A minibinder against a Vibrio DUF3718 domain-containing protein

The starting design is a 70-residue minibinder that lays its fourth and fifth strands, with nearby loops, across helices of the target, a DUF3718 domain-containing protein from Vibrio.

Target sequence: MGKIIISLLFLTNLSHANEMVNEYKKLSSDFIVEYIKGSDNAKEIALKQLDVDPSDSAALLRLSISLDDKQCKNIKNYYLELGSENEIQDISRAIIQRRCHFK

Starting design: RRRRIVRRRDPRTGLTAIVDLRRGRVLRRDPDIRFVRIEPFVDEDGRERVFIELIGRDGDLLVIRSEPLN

A model of the two together, with the target as the first chain:
């Protein structure tokens, strides 16, 4: 009984992980398509990825390059709490700082 | 099969990077280019492409290009 339950949970977890990876890849591709067009949808995709995983440095970079001036107030507290754990976070922070004229 | 090596130059500044599209690697970049973003993606027609963006010292977005992977 316990082995069967563990195996079923493992199988469902693996399938769920594959769906999440596929969805992430599609969102990442869709971001680039929207970003090249200059669409406001680009930043919404980046925000969706960050909502799922706030530590996603790639999604942070996507947000930083697609952010517009109207959102600077909304992200200031987030900006102040950004870490410096890798080069992508450092670059993203610099882009946000420049775009929003943050100190 | 063969290397896809591209040169991307920002026309305003002259800053240049050389990128190996197949390996997703920066082979050379001018010192004032702080970061070269290389990201594979699938376009609206289902074709595989590579997005290239040069980012300058102060977070300037210099060059944006999309290249076929093949």
């Amino acid at each position: 009984m316990g082995k069967i339950i563990i195996s079923l949970l493992f199988l469902t977890n693996l399938s769920h992980a594959n769906e999440m990876v596929n969805e992430y890849k599609k969102l990442s591709s869709d971001f680039i398509v929207e970003y090249i067009k200059g669409s406001d949808n680009a930043k919404e995709i980046a925000l969706k990825q960050l909502d799922v995983d706030p530590s996603d440095s790639a999604a942070l970079l996507r947000l930083s390059i697609s952010l517009d001036d109207k959102q600077c107030k909304n992200i200031k507290n987030y900006y102040l709490e950004l870490g410096s754990e890798n080069e992508i976070q450092d670059i993203s922070r610099a882009i946000i700082q420049r775009r929003c004229h943050f100190k | 099969r063969r290397r896809r090596i591209v040169r991307r130059r920002d026309p305003r500044t002259g800053l240049t990077a050389i990128v190996d599209l197949r390996r997703g690697r920066v082979l050379r970049r001018d010192p004032d280019i702080r970061f070269v973003r290389i990201e594979p993606f699938v376009d609206e027609d289902g074709r595989e492409r590579v997005f290239i963006e040069l980012i300058g010292r102060d977070g300037d977005l210099l060059v944006i290009r999309s290249e076929p992977l093949n």

The binder's Phe41 and Phe51 rest around target Ile32 and Ile36, while its Phe35 and Ile55 meet target Ile91. Salt bridges reach the target's Lys37, Arg62 and Arg98. All structures here are computed, as is every judgment that a substitution strengthens, weakens or preserves binding; nothing is measured. Each variant is made from, and compared with, the best design so far.

1. If the binder undergoes Leu61Arg, its complex with the target is predicted to form far less readily. The leucine, in a loop, packs against target Ile65, whereas the arginine variant cannot be placed reliably. A charged group is probably costly against this nonpolar surface.

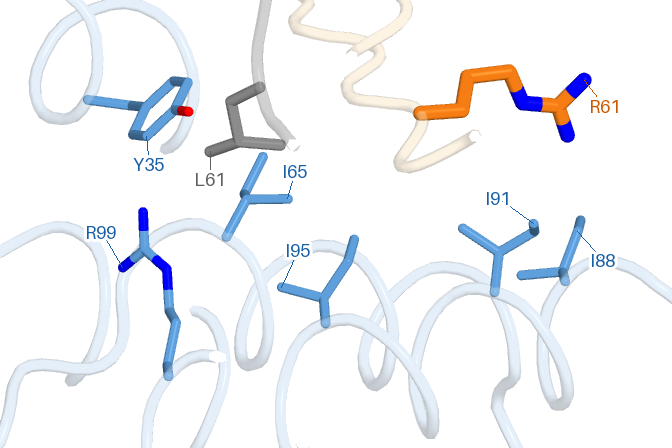
Leu61Arg, overlaid on the earlier pose near target Tyr35, Ile65 and Ile95, with the old side chain gray, the new one orange and target residues blue. Only one of the repeated predictions is pictured each time, with dashes for its possible hydrogen bonds; the discussion ignores those that don't recur across predictions.

2. Glu53Arg appears highly detrimental to predicted binding. The glutamate, on the fifth strand, forms a hydrogen bond with target Tyr35; with arginine, the binding mode becomes uncertain. Arginine is longer and cannot accept a hydrogen bond from the tyrosine hydroxyl as a carboxylate can, which may explain the loss.

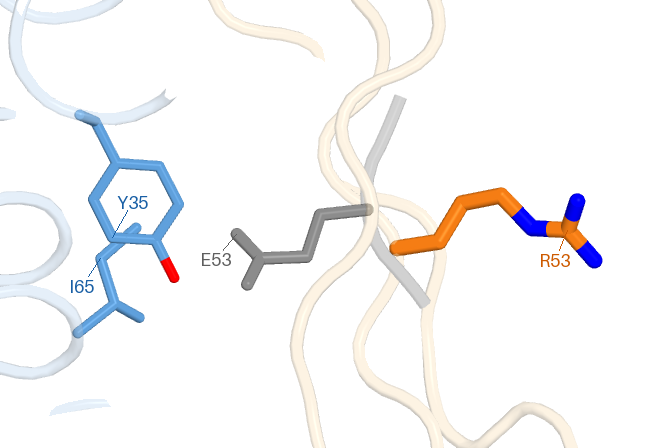
Glu53Arg beside target Tyr35 and Ile65.

3. Modelled engagement of the target by the Phe35Ser variant wanes sharply. The fourth-strand phenylalanine lies against target Ile91, and no dependable arrangement emerges without it. Small, polar serine presumably leaves that hydrophobic surface uncovered.

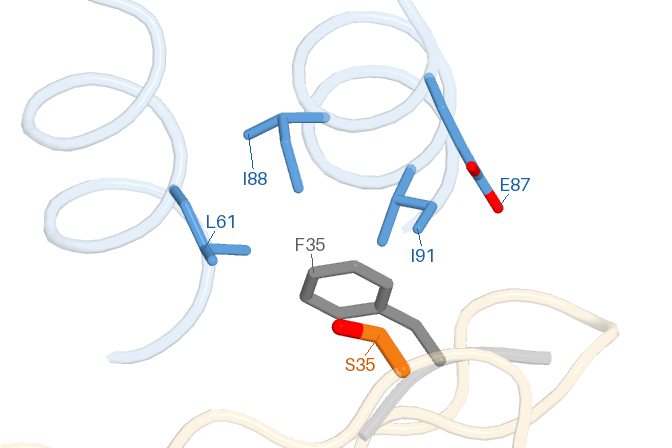
Phe35Ser with target Leu61, Glu87, Ile88 and Ile91.

4. With Phe51Ile, the complex is expected to form much less readily. From the fifth strand, the ring spans target Ile32, Tyr35 and Ile36, but the isoleucine variant has no well-defined fit. Both residues are hydrophobic, so the ring's breadth and flat shape seem to matter.

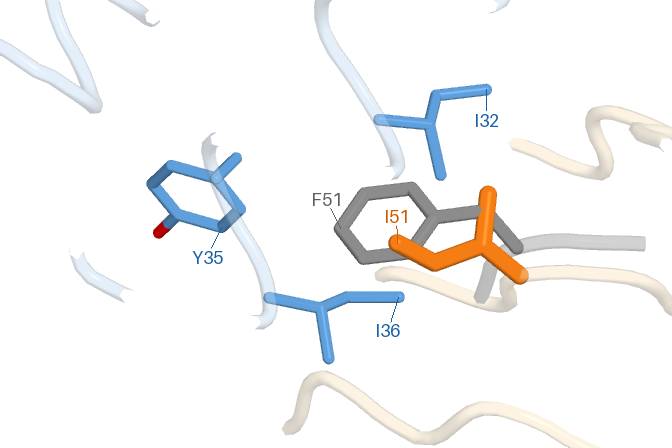
Phe51Ile facing target Ile32, Tyr35 and Ile36.

5. Arg37Pro appears strongly detrimental to computed binding. The arginine, on the fourth strand, leans on target Leu61 while holding its positive charge near target Arg62. Proline removes that charge, yet leaves the docking uncertain. It has little reach and lacks a backbone NH, so it may compromise both the packing and the strand.

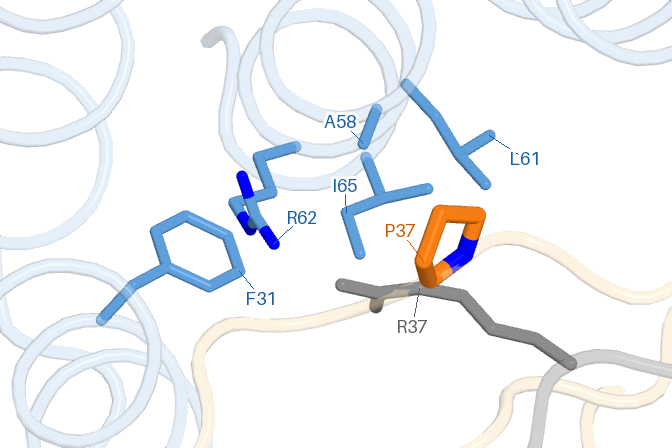
Arg37Pro, overlaid on the earlier pose near target Leu61, Arg62 and Ile65.

6. Predicted engagement by the Arg37Ile variant falls steeply, and its contacts cannot be assigned with confidence. Isoleucine suits a strand and carries no charge, so relieving the repulsion from target Arg62 is evidently not enough. Its short, branched side chain may fail to reach target Leu61 as the arginine does.

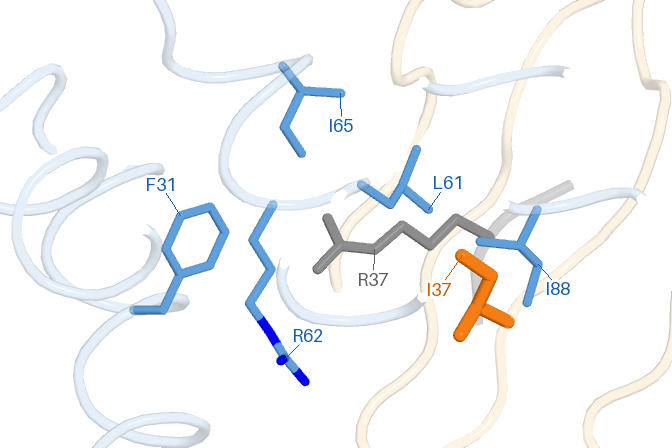
Arg37Ile near target Leu61, Arg62 and Ile65.

7. If the binder undergoes Ile55Val, the complex is predicted to form less readily. The fifth-strand isoleucine nestles against target Ile91 and Ile95; the valine variant's placement is unreliable. Valine is just one carbon smaller, which suggests that this contact depends on a close fit.

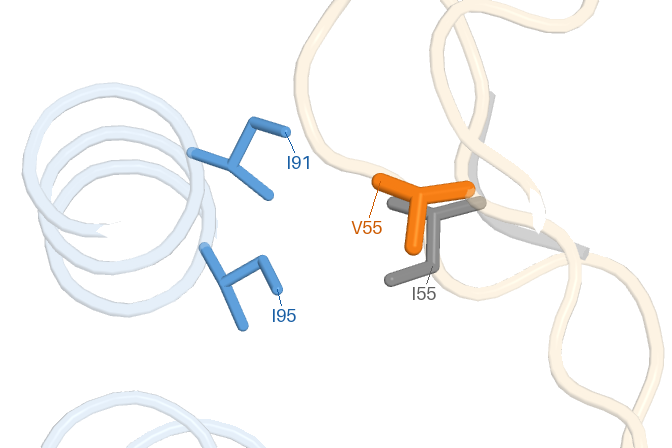
Ile55Val opposite target Ile91 and Ile95.

8. Val42Pro appears very damaging to modelled binding. This fourth-strand valine makes a hydrogen bond to target Ser29 through its backbone, and the proline variant settles into no trustworthy orientation. Proline removes the amide hydrogen and restricts the backbone, either of which could disrupt that bond.

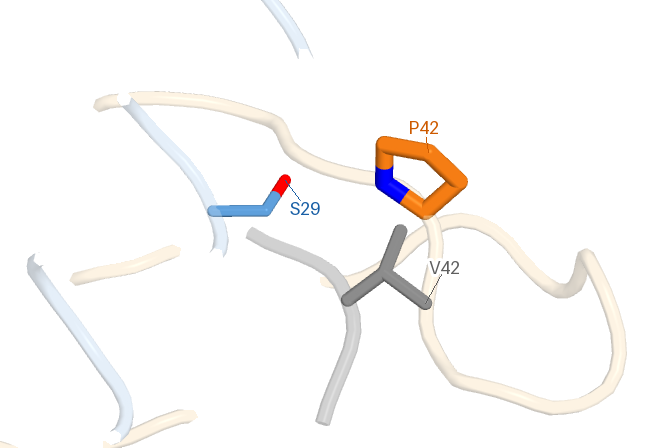
Val42Pro next to target Ser29.

9. Computed engagement by the Phe41His variant weakens greatly. On the fourth strand, the phenylalanine covers target Ser29, Ile32, Val33 and Ile36; with histidine, the interface is no longer clearly defined. A smaller, more polar ring is probably a poor match for this largely aliphatic patch.

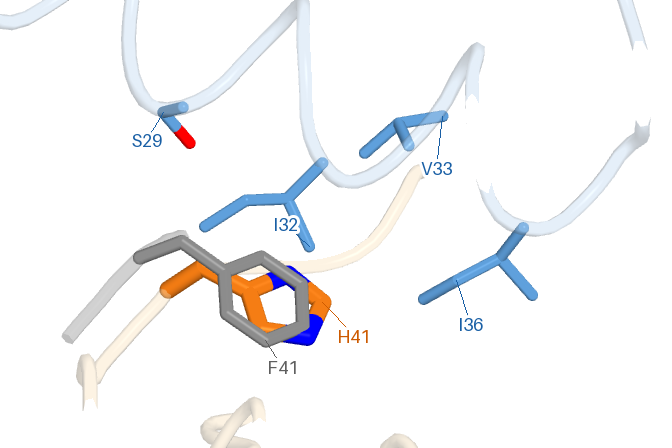
Phe41His against target Ser29, Ile32, Val33 and Ile36.

10. With Arg8Val, the complex is expected to form more readily. Neither residue at this first-strand position keeps a contact with the target, so the interface offers no explanation. Valine favors strands and may steady the binder's arginine-rich fold. This variant becomes the best design so far.

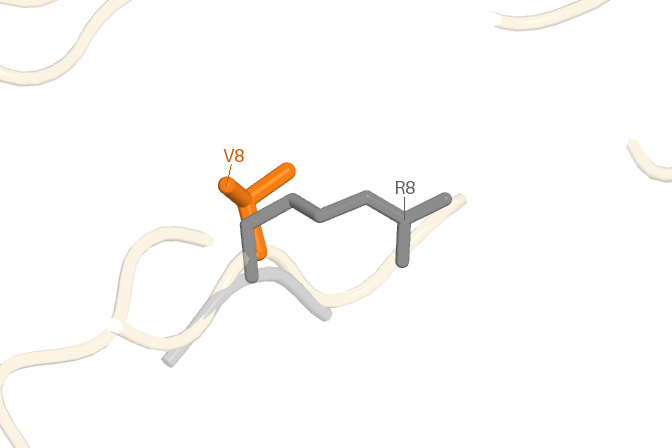
Arg8Val, with no target residue close enough to be drawn.

11. Glu39Gln appears highly detrimental to predicted binding. The fourth-strand glutamate packs against target Ile32 and forms a salt bridge with target Arg62. Glutamine keeps the packing and gains a hydrogen bond to the backbone of target Ser28, while binder Ile64 regains contact with target Tyr35. The salt bridge is lost, however, and since the two residues are similar in size, the missing charge is the likely cause. The glutamate stays.

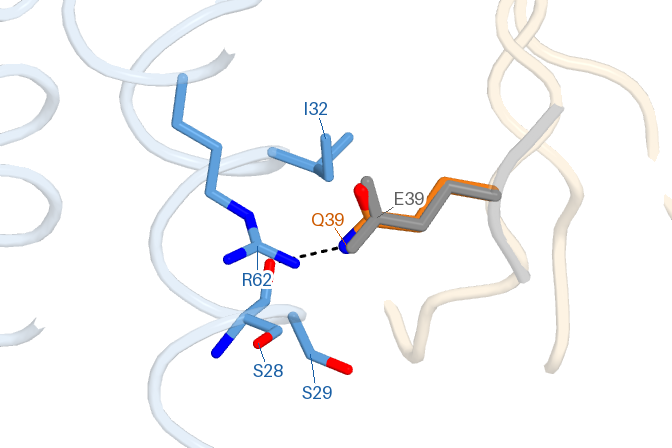
Glu39Gln among target Ser28, Ser29, Ile32 and Arg62.

12. Modelled engagement by the Gly24Pro variant intensifies. This loop position has no lasting contact with the target before or after, but elsewhere binder Phe35 now reaches target Ile88, and binder Leu61 reaches target Ile95. Proline may stiffen the loop and indirectly improve how the binder sits. The substitution is carried forward alongside Arg8Val.

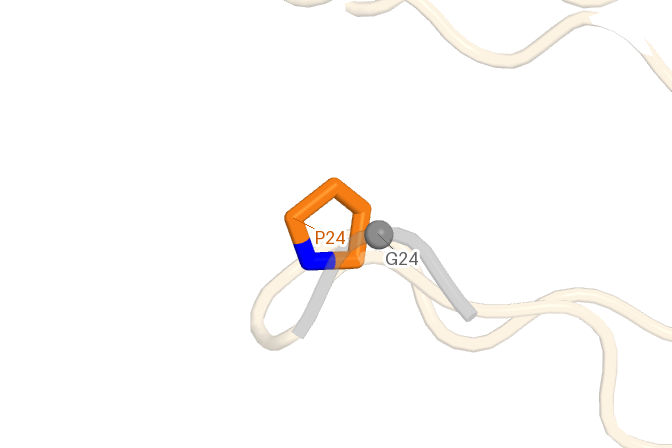
Gly24Pro, with no target residue near enough to show.

13. If the binder undergoes Arg37Phe, the complex is predicted to form more readily. The ring keeps the contact with target Leu61, adds target Ile65 and puts no charge beside target Arg62. Binder Arg34 also gains a salt bridge with target Asp90. Proline and isoleucine removed the same charge and fared much worse, albeit in the starting design, so the benefit probably requires a large side chain that extends over the hydrophobic surface. This is now the best design so far.

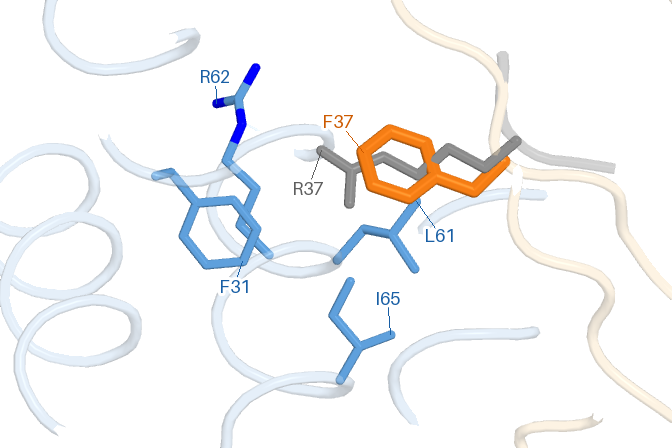
Arg37Phe with target Phe31, Leu61, Arg62 and Ile65.

14. Asp43Lys appears strongly detrimental to computed binding. The fourth-strand aspartate only grazes target Val33, yet the lysine variant cannot be positioned with confidence. So faint a contact does not explain the result. Reversing the charge may disturb the binder itself, or be unfavorable toward a site bearing several basic residues.

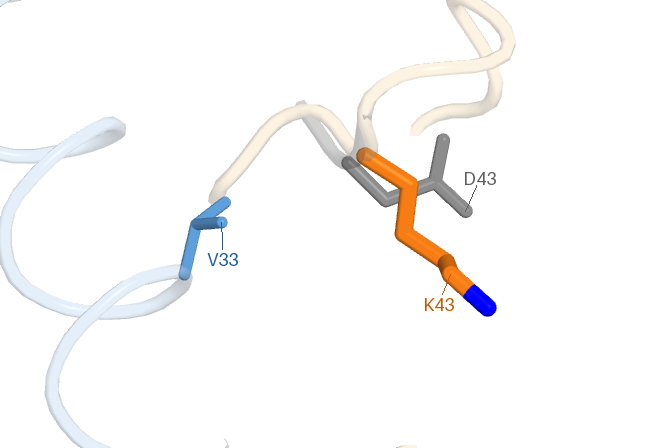
Asp43Lys near target Val33.

15. Predicted engagement by the Asp58Glu variant persists essentially unchanged. The loop aspartate just brushes target Ala94 and Arg98, while the longer glutamate forms a salt bridge with that arginine, and binder Ile64 again meets target Tyr35. The new ion pair may be too exposed to water to add much. The substitution is not kept.

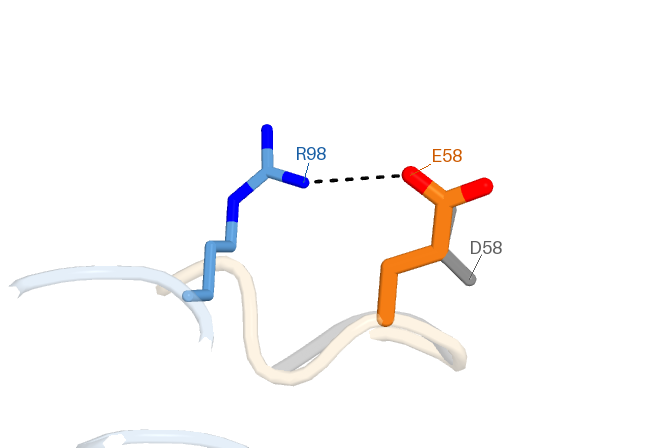
Asp58Glu beside target Arg98.

16. With Arg29Pro, the complex is expected to form about as readily. The third-strand arginine makes only a glancing contact with target Glu87, and proline makes no consistent contact. The salt bridge between binder Arg34 and target Asp90 also lapses, suggesting that neither interaction contributes much. The best design so far stands.

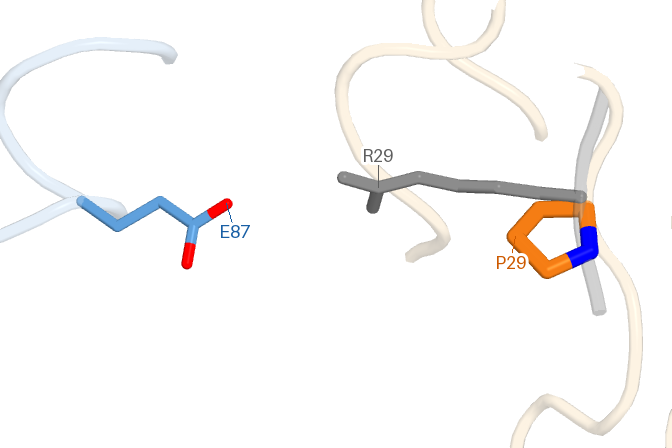
Arg29Pro near target Glu87.

The best design overall combines Arg8Val, Gly24Pro and Arg37Phe. It is predicted to bind far better than the starting design, with a confidently modelled interface.

Final design: RRRRIVRVRDPRTGLTAIVDLRRPRVLRRDPDIRFVFIEPFVDEDGRERVFIELIGRDGDLLVIRSEPLN

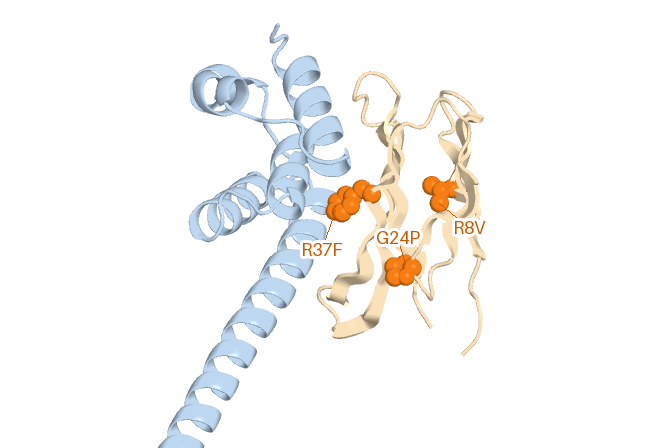
The whole final complex, with the target pale blue, the binder pale orange and the side chains that differ from the start as orange spheres.

Against this target, the predictions favor large hydrophobic side chains closely fitted to the helices. Binder Phe41 and Phe51 cover the patch around target Ile32, Phe35 and Ile55 the patch around target Ile91, and Phe37 and Leu61 the surface around target Ile65. Among polar contacts, they favor a negative charge at binder position 39 for target Arg62, glutamate at 53 for target Tyr35, and a backbone at 42 able to bond with target Ser29. Extra salt bridges to target Asp90 or Arg98 seem to matter little.

The predictions disfavor smaller or more polar replacements at the hydrophobic positions, positive charge at binder positions 43, 53 and 61, and proline at 37 or 42 in the contacting strand. Away from the interface, they favor valine at binder position 8 and proline at 24, possibly because these steady the fold that presents the binding surface.